A binder for this site has to satisfy several kinds of chemistry at once. The target, a PaaI family thioesterase from Actinomycetes, presents a strand edge with backbone groups available for hydrogen bonding, next to a helical surface where aromatic rings and small nonpolar side chains lie among charged ones. Covering the greasy parts must not leave the polar parts without partners.

Target sequence: MFPAPLRERGLVVSAWTPDPALAGPDGTVGRENVWAAMDCPGGWVGFTLTGMRQGSVTAALTTTVLAPVEAGAPHISYAWPLAVEGRKHTVGVALATSSGELCAVAEALWIEPREPSPHPLP

Starting binder sequence: QETITFRPSPVFNEEKSEFLDGKMFEFFRAKSKKEAKKVLKDFEKNFKKERKKLEKELKGDNAEEDLRFFDALYAYYKQKMRDKIKFLN

Predicted structure:
Amino acid sequence: MFPAPLRERGLVVSAWTPDPALAGPDGTVGRENVWAAMDCPGGWVGFTLTGMRQGSVTAALTTTVLAPVEAGAPHISYAWPLAVEGRKHTVGVALATSSGELCAVAEALWIEPREPSPHPLP
Amino acid sequence: QETITFRPSPVFNEEKSEFLDGKMFEFFRAKSKKEAKKVLKDFEKNFKKERKKLEKELKGDNAEEDLRFFDALYAYYKQKMRDKIKFLN
């Protein structure tokens, strides 16, 4: 159960147990896969909570890595809206172990596609 | 602790993003294991096709890195689909 302030913004939560096959030599998941696990819930904040249009893309994902992500271990990602300005949706994302150890935090900028022309057909 | 800003890339353009989101919506609407497996199979087929296009299109020092990010995103969605299929009838 979240503290009262989180009721006002909504929250997207996603469980993730990285496939053991993703393990590098030290048993941890590479940064590309950490990015993927943080990018996806950020997009779903836009799609489900802030009215972001389909076709939106991540323009930036600024991530601070706090601990390695162990392949095969259960994790949870959390994402929440920060701002909407025109086509821009800014979201926060966090990745933690299922026991609550924080592995990474990020701020993502998503940008909606431009509107179609008034004359959309050639 | 290290801060990394992932840059925009051709891998994550609007057309490819819309396709990926569309397949996820189709997948969430699937009502049976059989239907969900069909969506996953189509997704995997499309991934292979798109990856080949990217291998031809991506050039320079960043091409290998861009493919790693493409593969990682695909792997994440694929795992989400496989996990859900286990709980369908």

The binder is an 89-residue miniprotein. Its first strand pairs with the target's strand from Leu61 to Val65, its third helix lies across the target's helical stretch from Arg31 to Cys40, and its first helix reaches the target's Trp44 and Phe47. Every structure and binding effect described here comes from computation, not experiment. Each round makes one replacement in the running best, which at first is the starting design.

Problem: What happens when Y77F removes a hydroxyl group from the binder's third helix?

Solution: Predicted binding is greatly reduced. Tyr77 packs against the target's Cys40, whereas the phenylalanine variant has no reliable placement on the target. Since the ring is retained, the hydroxyl may matter, although the starting contacts do not show why.

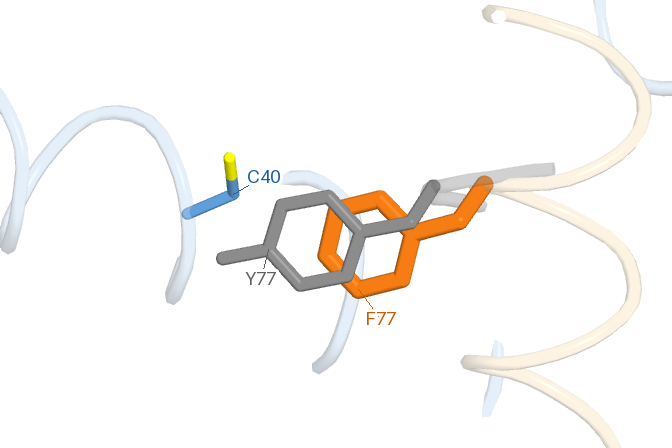
Y77F is laid onto the earlier pose beside the target's Cys40, with the old side chain gray, the new one orange and target residues blue. Dashes in these pictures mark polar contacts in a single prediction; only those that persist from model to model count as bonds in the text.

Problem: How does Y76P, one position earlier in that helix, affect the design?

Solution: The calculation strongly disfavors it. Tyr76 hydrogen-bonds to the target's Ser14 and rests against Trp16, Ala36, Ala37 and Cys40. With proline, no convincing complex emerges. Proline cannot span that surface and lacks the backbone NH a helix uses, so packing and helix shape probably both suffer.

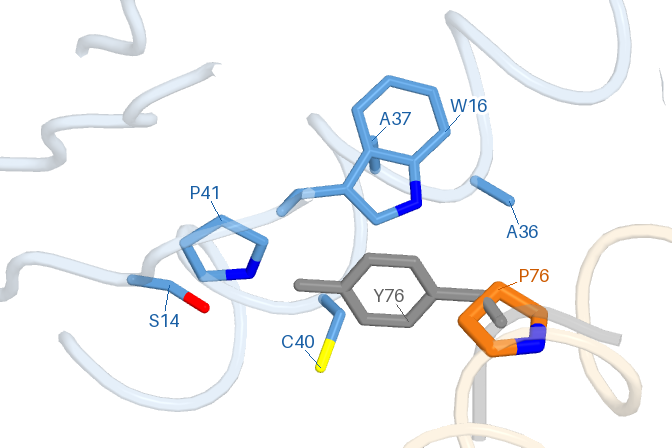
Y76P is overlaid on the earlier pose with the target's Ser14, Trp16, Ala36, Ala37, Cys40 and Pro41.

Problem: What does leucine do at the same position, in Y76L?

Solution: Predicted affinity decreases, though less than with proline. Leu76 keeps the packing against the target's Trp16, Ala36, Ala37 and Cys40 but cannot hydrogen-bond to Ser14. Elsewhere, the binder's Glu18 gains contact with the target's Gly55. A helix-compatible hydrophobic residue seems to do part of the job, with tyrosine's ring or hydroxyl supplying the rest.

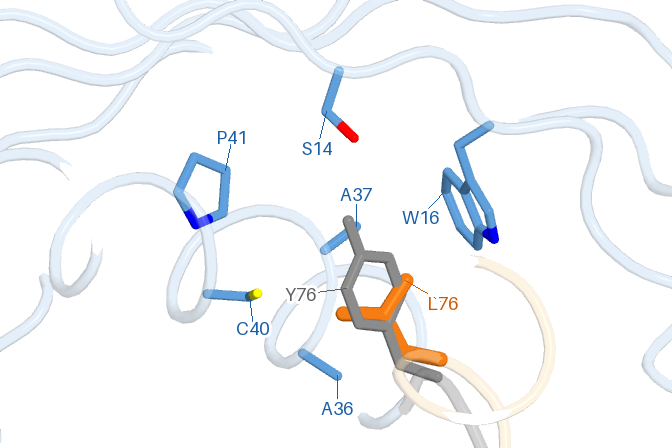
Y76L is shown among the target's Ser14, Trp16, Ala36, Ala37, Cys40 and Pro41.

Problem: Near the start of the binder's first strand, E2W exchanges an acid for a large aromatic ring. What follows?

Solution: A large predicted loss follows. Glu2 makes a backbone hydrogen bond with the target's Val65, while the tryptophan variant's position on the target is uncertain. Tryptophan could form the same backbone bond, so the added bulk or missing charge is the likelier cause.

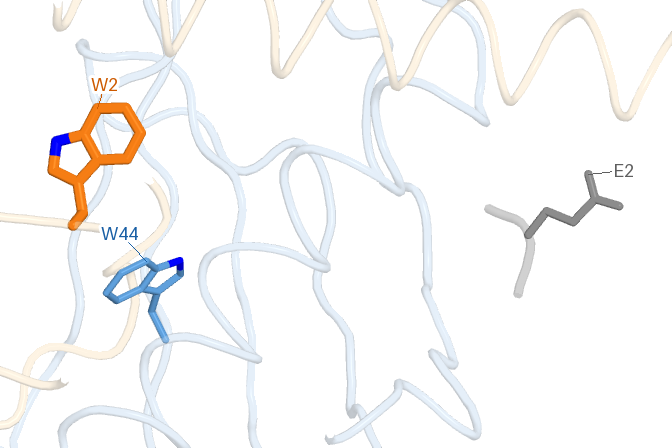
E2W is superimposed on the earlier pose, with the target's Trp44 drawn.

Problem: F69T puts a small, branched polar residue in the binder's third helix. How does it fare?

Solution: The variant is predicted to bind more weakly. Phe69 lies against the target's Glu32 and Trp35, and Thr69 reaches only Trp35. The binder's Met24 picks up contact with the target's Trp44, without making up the difference. Threonine probably covers too little surface, and its branching near the backbone suits helices poorly.

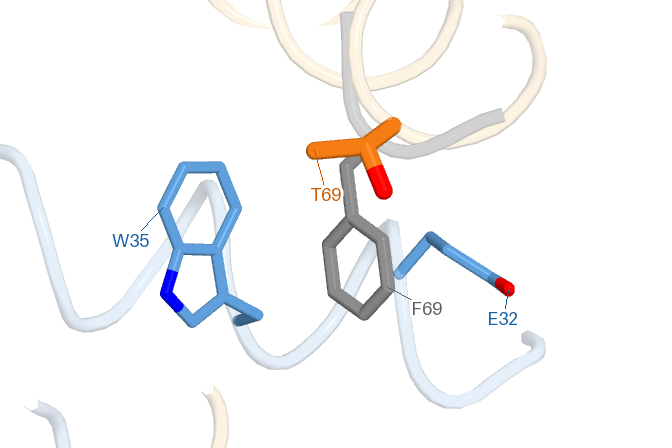
F69T appears next to the target's Glu32 and Trp35.

Problem: What is the effect of N46Y, which places an aromatic ring in the binder's second helix?

Solution: Predicted binding is improved, and this variant becomes the running best. Neither Asn46 nor Tyr46 holds a lasting contact with the target. Elsewhere, the binder's Asp21 gains packing against the target's Gln54, while its Leu73 loses contact with Ala36. The effect may pass through the binder's own fold, but these contacts do not establish a cause.

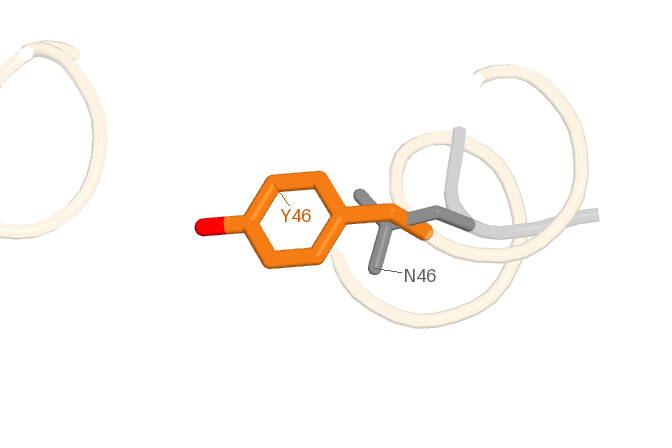
N46Y is shown with no target residue near enough to draw.

Problem: With Tyr46 carried forward, what comes of adding a hydroxyl to the third helix through A72S?

Solution: Predicted affinity falls sharply. Ala72 sits against the target's Glu32 and Asn33, and the serine variant finds no dependable binding arrangement. Even with polar neighbors, this spot may favor a compact methyl group. Serine also stabilizes helices less well than alanine.

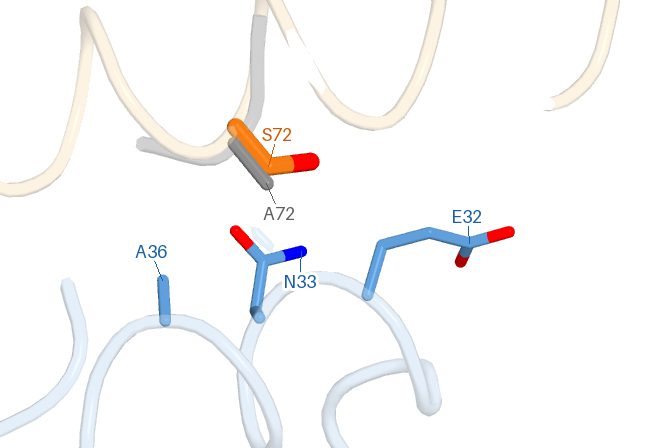
A72S is laid onto the earlier pose by the target's Glu32, Asn33 and Ala36.

Problem: In the binder's first strand, F6Q trades a ring for a polar amide. How does the calculation respond?

Solution: It strongly disfavors the replacement. In the running best, Phe6 packs against the target's Arg31, Trp35 and Leu61. Gln6 keeps the backbone hydrogen bond to Leu61, but packs only against Trp35. The binder's Ser17 also loses its hydrogen bond to the target's Ser56 backbone, and its Lys84 leaves the target's Phe2. Strand pairing apparently needs the support of hydrophobic packing here.

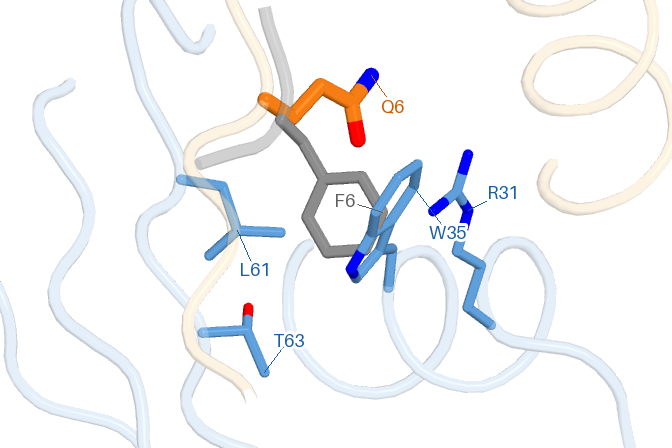
F6Q is shown with the target's Arg31, Trp35, Leu61 and Thr63.

Problem: What does a branched aliphatic side chain do at binder position 77, in Y77I?

Solution: The result is a large predicted loss. Tyr77 rests on the target's Cys40, but the isoleucine variant cannot be placed with confidence. Phenylalanine and isoleucine are both hydrophobic and both lack tyrosine's hydroxyl, which suggests that hydrophobicity alone is insufficient here.

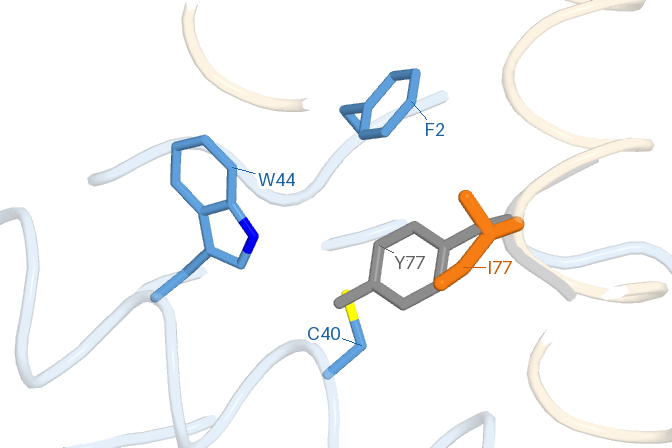
Y77I is overlaid on the earlier pose near the target's Phe2, Cys40 and Trp44.

Problem: How does the third helix respond to the constrained backbone of A72P?

Solution: The design is predicted to bind far more weakly. Alanine's fit against the target's Glu32 and Asn33 gives way to an uncertain complex. Proline likely distorts the helix just where it approaches the target closely.

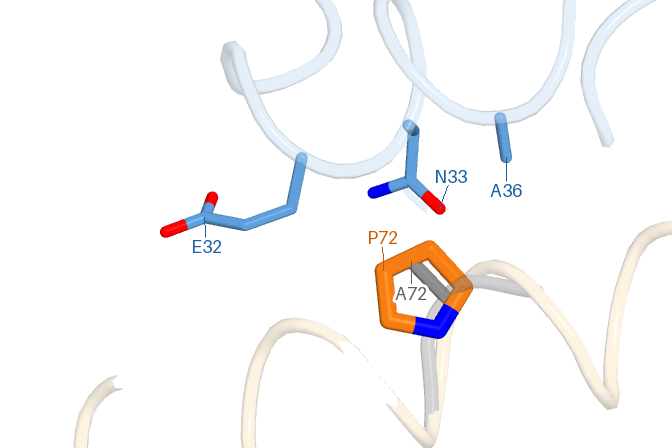
A72P is superimposed on the earlier pose with the target's Glu32, Asn33 and Ala36.

Problem: And what if A72G removes that side chain altogether?

Solution: Predicted binding is again greatly reduced. The methyl group that meets the target's Glu32 and Asn33 is gone, and no trustworthy pose is found. Serine, proline and glycine all favor helices less than alanine does, so helix stability, perhaps together with a snug fit, could explain the whole series.

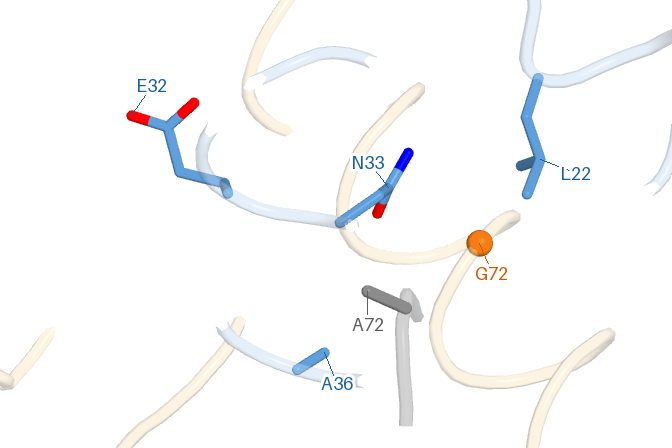
A72G is shown near the target's Leu22, Glu32, Asn33 and Ala36.

Problem: Farther along the third helix, Q79E changes charge while barely changing shape. What is the outcome?

Solution: Predicted affinity decreases steeply. Gln79 hydrogen-bonds to the backbone of the target's Thr17, whereas the glutamate variant has no well-defined docking. Glutamine can donate a hydrogen bond and charged glutamate cannot, which may be decisive. The target's nearby Asp19 could also repel the new charge.

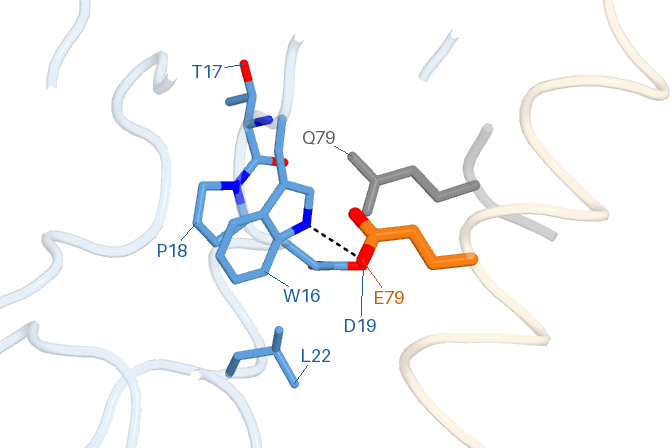
Q79E appears alongside the target's Trp16, Thr17, Pro18, Asp19 and Leu22.

Problem: What does P8D do in the loop after the binder's first strand?

Solution: Predicted binding is essentially unchanged, and the running best keeps its proline. Pro8 touches the target's Ala59, while Asp8 has no persistent partner. The strand appears to slide: the binder's Gln1 moves from the target's Leu66 to Thr62, and its Glu2 switches backbone pairing from Val65 to Thr63 and gains a salt bridge with Arg31. The binder's Thr3 loses its hydrogen bond to Thr64. These gains and losses may roughly cancel.

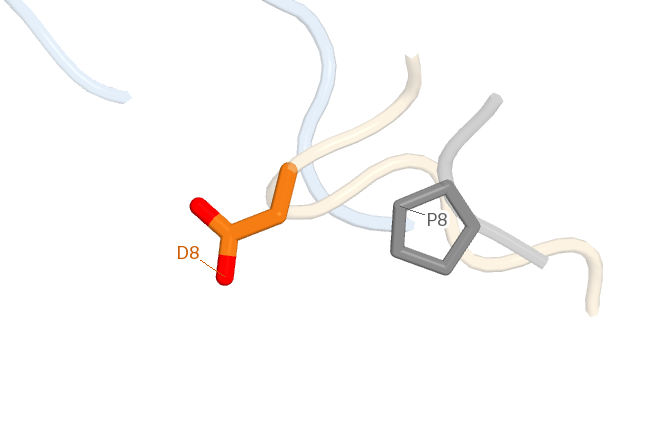
P8D is shown with the old binder laid onto the new pose and no target residue close enough to draw.

Problem: E65D keeps a negative charge in the binder's third helix but shortens the side chain. How does it compare?

Solution: It brings a large predicted loss. Glu65 forms a salt bridge with the target's Arg31, and Asp65 makes no stable contact. The binder shifts on the target, and its Lys84 loses contact with the target's Phe2. The charge apparently needs glutamate's extra methylene to reach its partner.

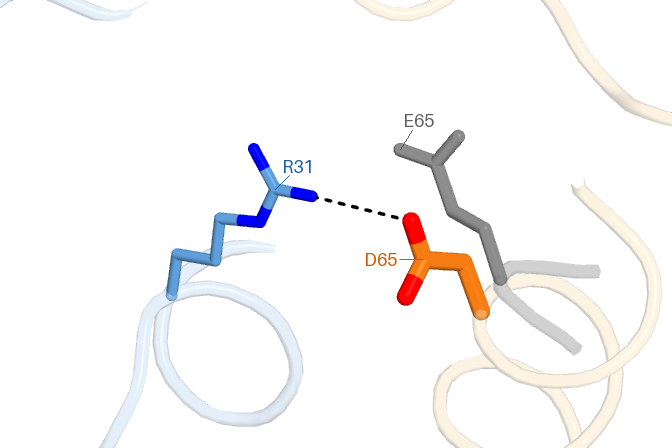
E65D is shown with the target's Arg31.

Problem: What happens when E2R reverses the charge at binder position 2?

Solution: The variant is strongly disfavored by the calculation. Glu2 pairs through its backbone with the target's Val65, but with arginine the complex is poorly determined. Like tryptophan, arginine adds bulk and removes an acid. The salt bridge seen with P8D hints that this acid is useful near the target's Arg31.

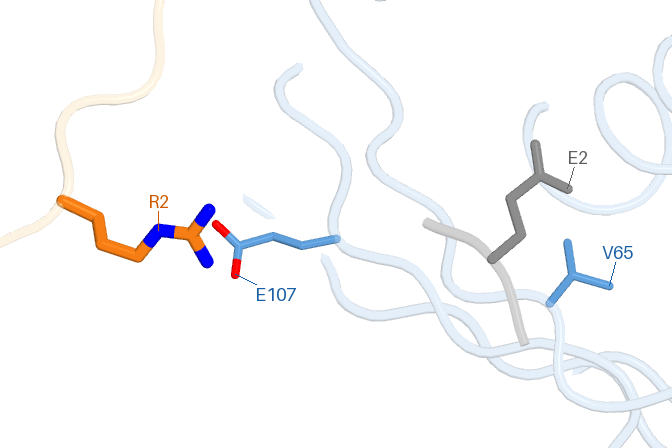
E2R is laid onto the earlier pose with the target's Val65 and Glu107.

Problem: How does T5D, an acid in the middle of the binder's first strand, change things?

Solution: Much weaker binding is predicted. Thr5 hydrogen-bonds to the target's Thr62, and the aspartate variant yields no credible placement. Threonine favors strands and can both donate and accept hydrogen bonds. Aspartate is a poor strand former, so it may undermine the pairing.

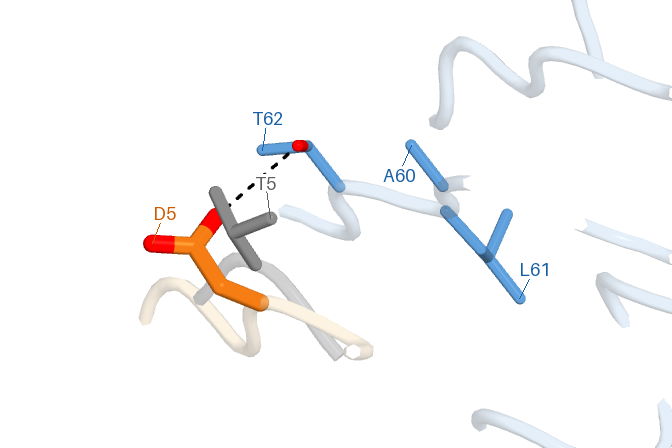
T5D is overlaid on the earlier pose beside the target's Ala60, Leu61 and Thr62.

Problem: In the binder's first helix, F27I exchanges an aromatic side chain for an aliphatic one. What results?

Solution: Predicted affinity increases, making this the running best. Ile27 packs against the target's Phe2, as Phe27 does. The binder's Glu2 gains packing and a salt bridge with the target's Arg31, and its Phe12 gains contact with Thr58. Meanwhile, the binder's Pro8, Glu14 and Ser17 lose packing against the target's Ala59, Pro113 and Gly55, respectively. The smaller side chain may let the binder settle differently, though no single contact clearly explains the gain.

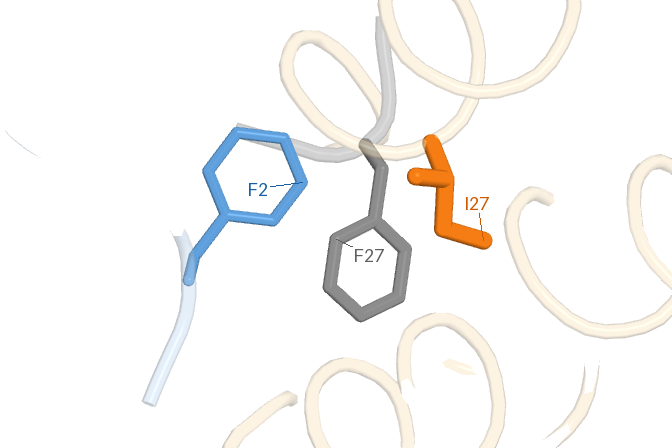
F27I is shown next to the target's Phe2.

The best design overall carries N46Y and F27I. It is predicted to bind much more tightly than the starting design, and its interface is modelled with confidence.

Final binder sequence: QETITFRPSPVFNEEKSEFLDGKMFEIFRAKSKKEAKKVLKDFEKYFKKERKKLEKELKGDNAEEDLRFFDALYAYYKQKMRDKIKFLN

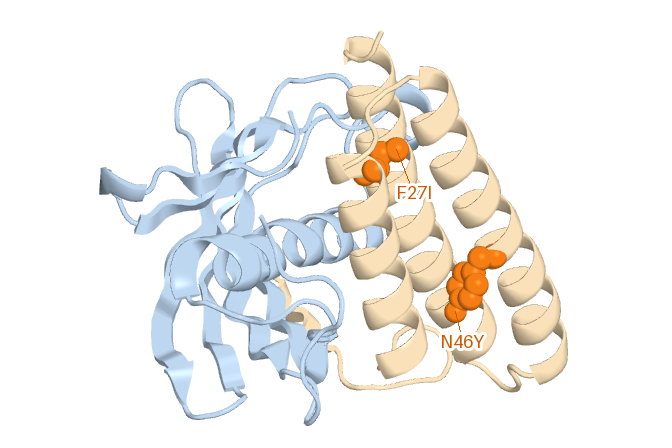
The final complex shows the target in pale blue and the binder in pale orange, with side chains that differ from the start as orange spheres.

For this target, the predictions favor a binder strand paired along the target's Leu61 to Val65. That strand does best with glutamate at position 2 near the target's Arg31, threonine at 5 against Thr62, and phenylalanine at 6 on Trp35. The neighboring loop tolerates aspartate at 8, though with altered strand pairing.

In the binder's third helix, the calculations prefer a long acid at 65 for the target's Arg31, an aromatic ring at 69 over Glu32 and Trp35, and alanine at 72 against Glu32 and Asn33. They favor tyrosine at 76 over the target's Trp16, Ala37 and Cys40, and a neutral amide at 79 for the Thr17 backbone. Tyrosine is also preferred at 77, where the final model shows a hydrogen bond to the target's Asp39, a plausible role for the hydroxyl.

The binder's first helix adds a hydrophobic face, with Met24, Ile27 and Phe28 on the target's Phe2, and Phe25 on Trp44 and Phe47. Of these, only position 27 is tested, and isoleucine is favored over phenylalanine. Away from the interface, tyrosine is favored at binder position 46.

The predictions argue against proline, glycine or serine in place of the binder's Ala72, against giving up the rings at 6, 69, 76 and 77 or the hydroxyl at 77, against shortening the acid at 65 or swapping the one at 2 for a bulky residue, and against adding negative charge at 5 or 79.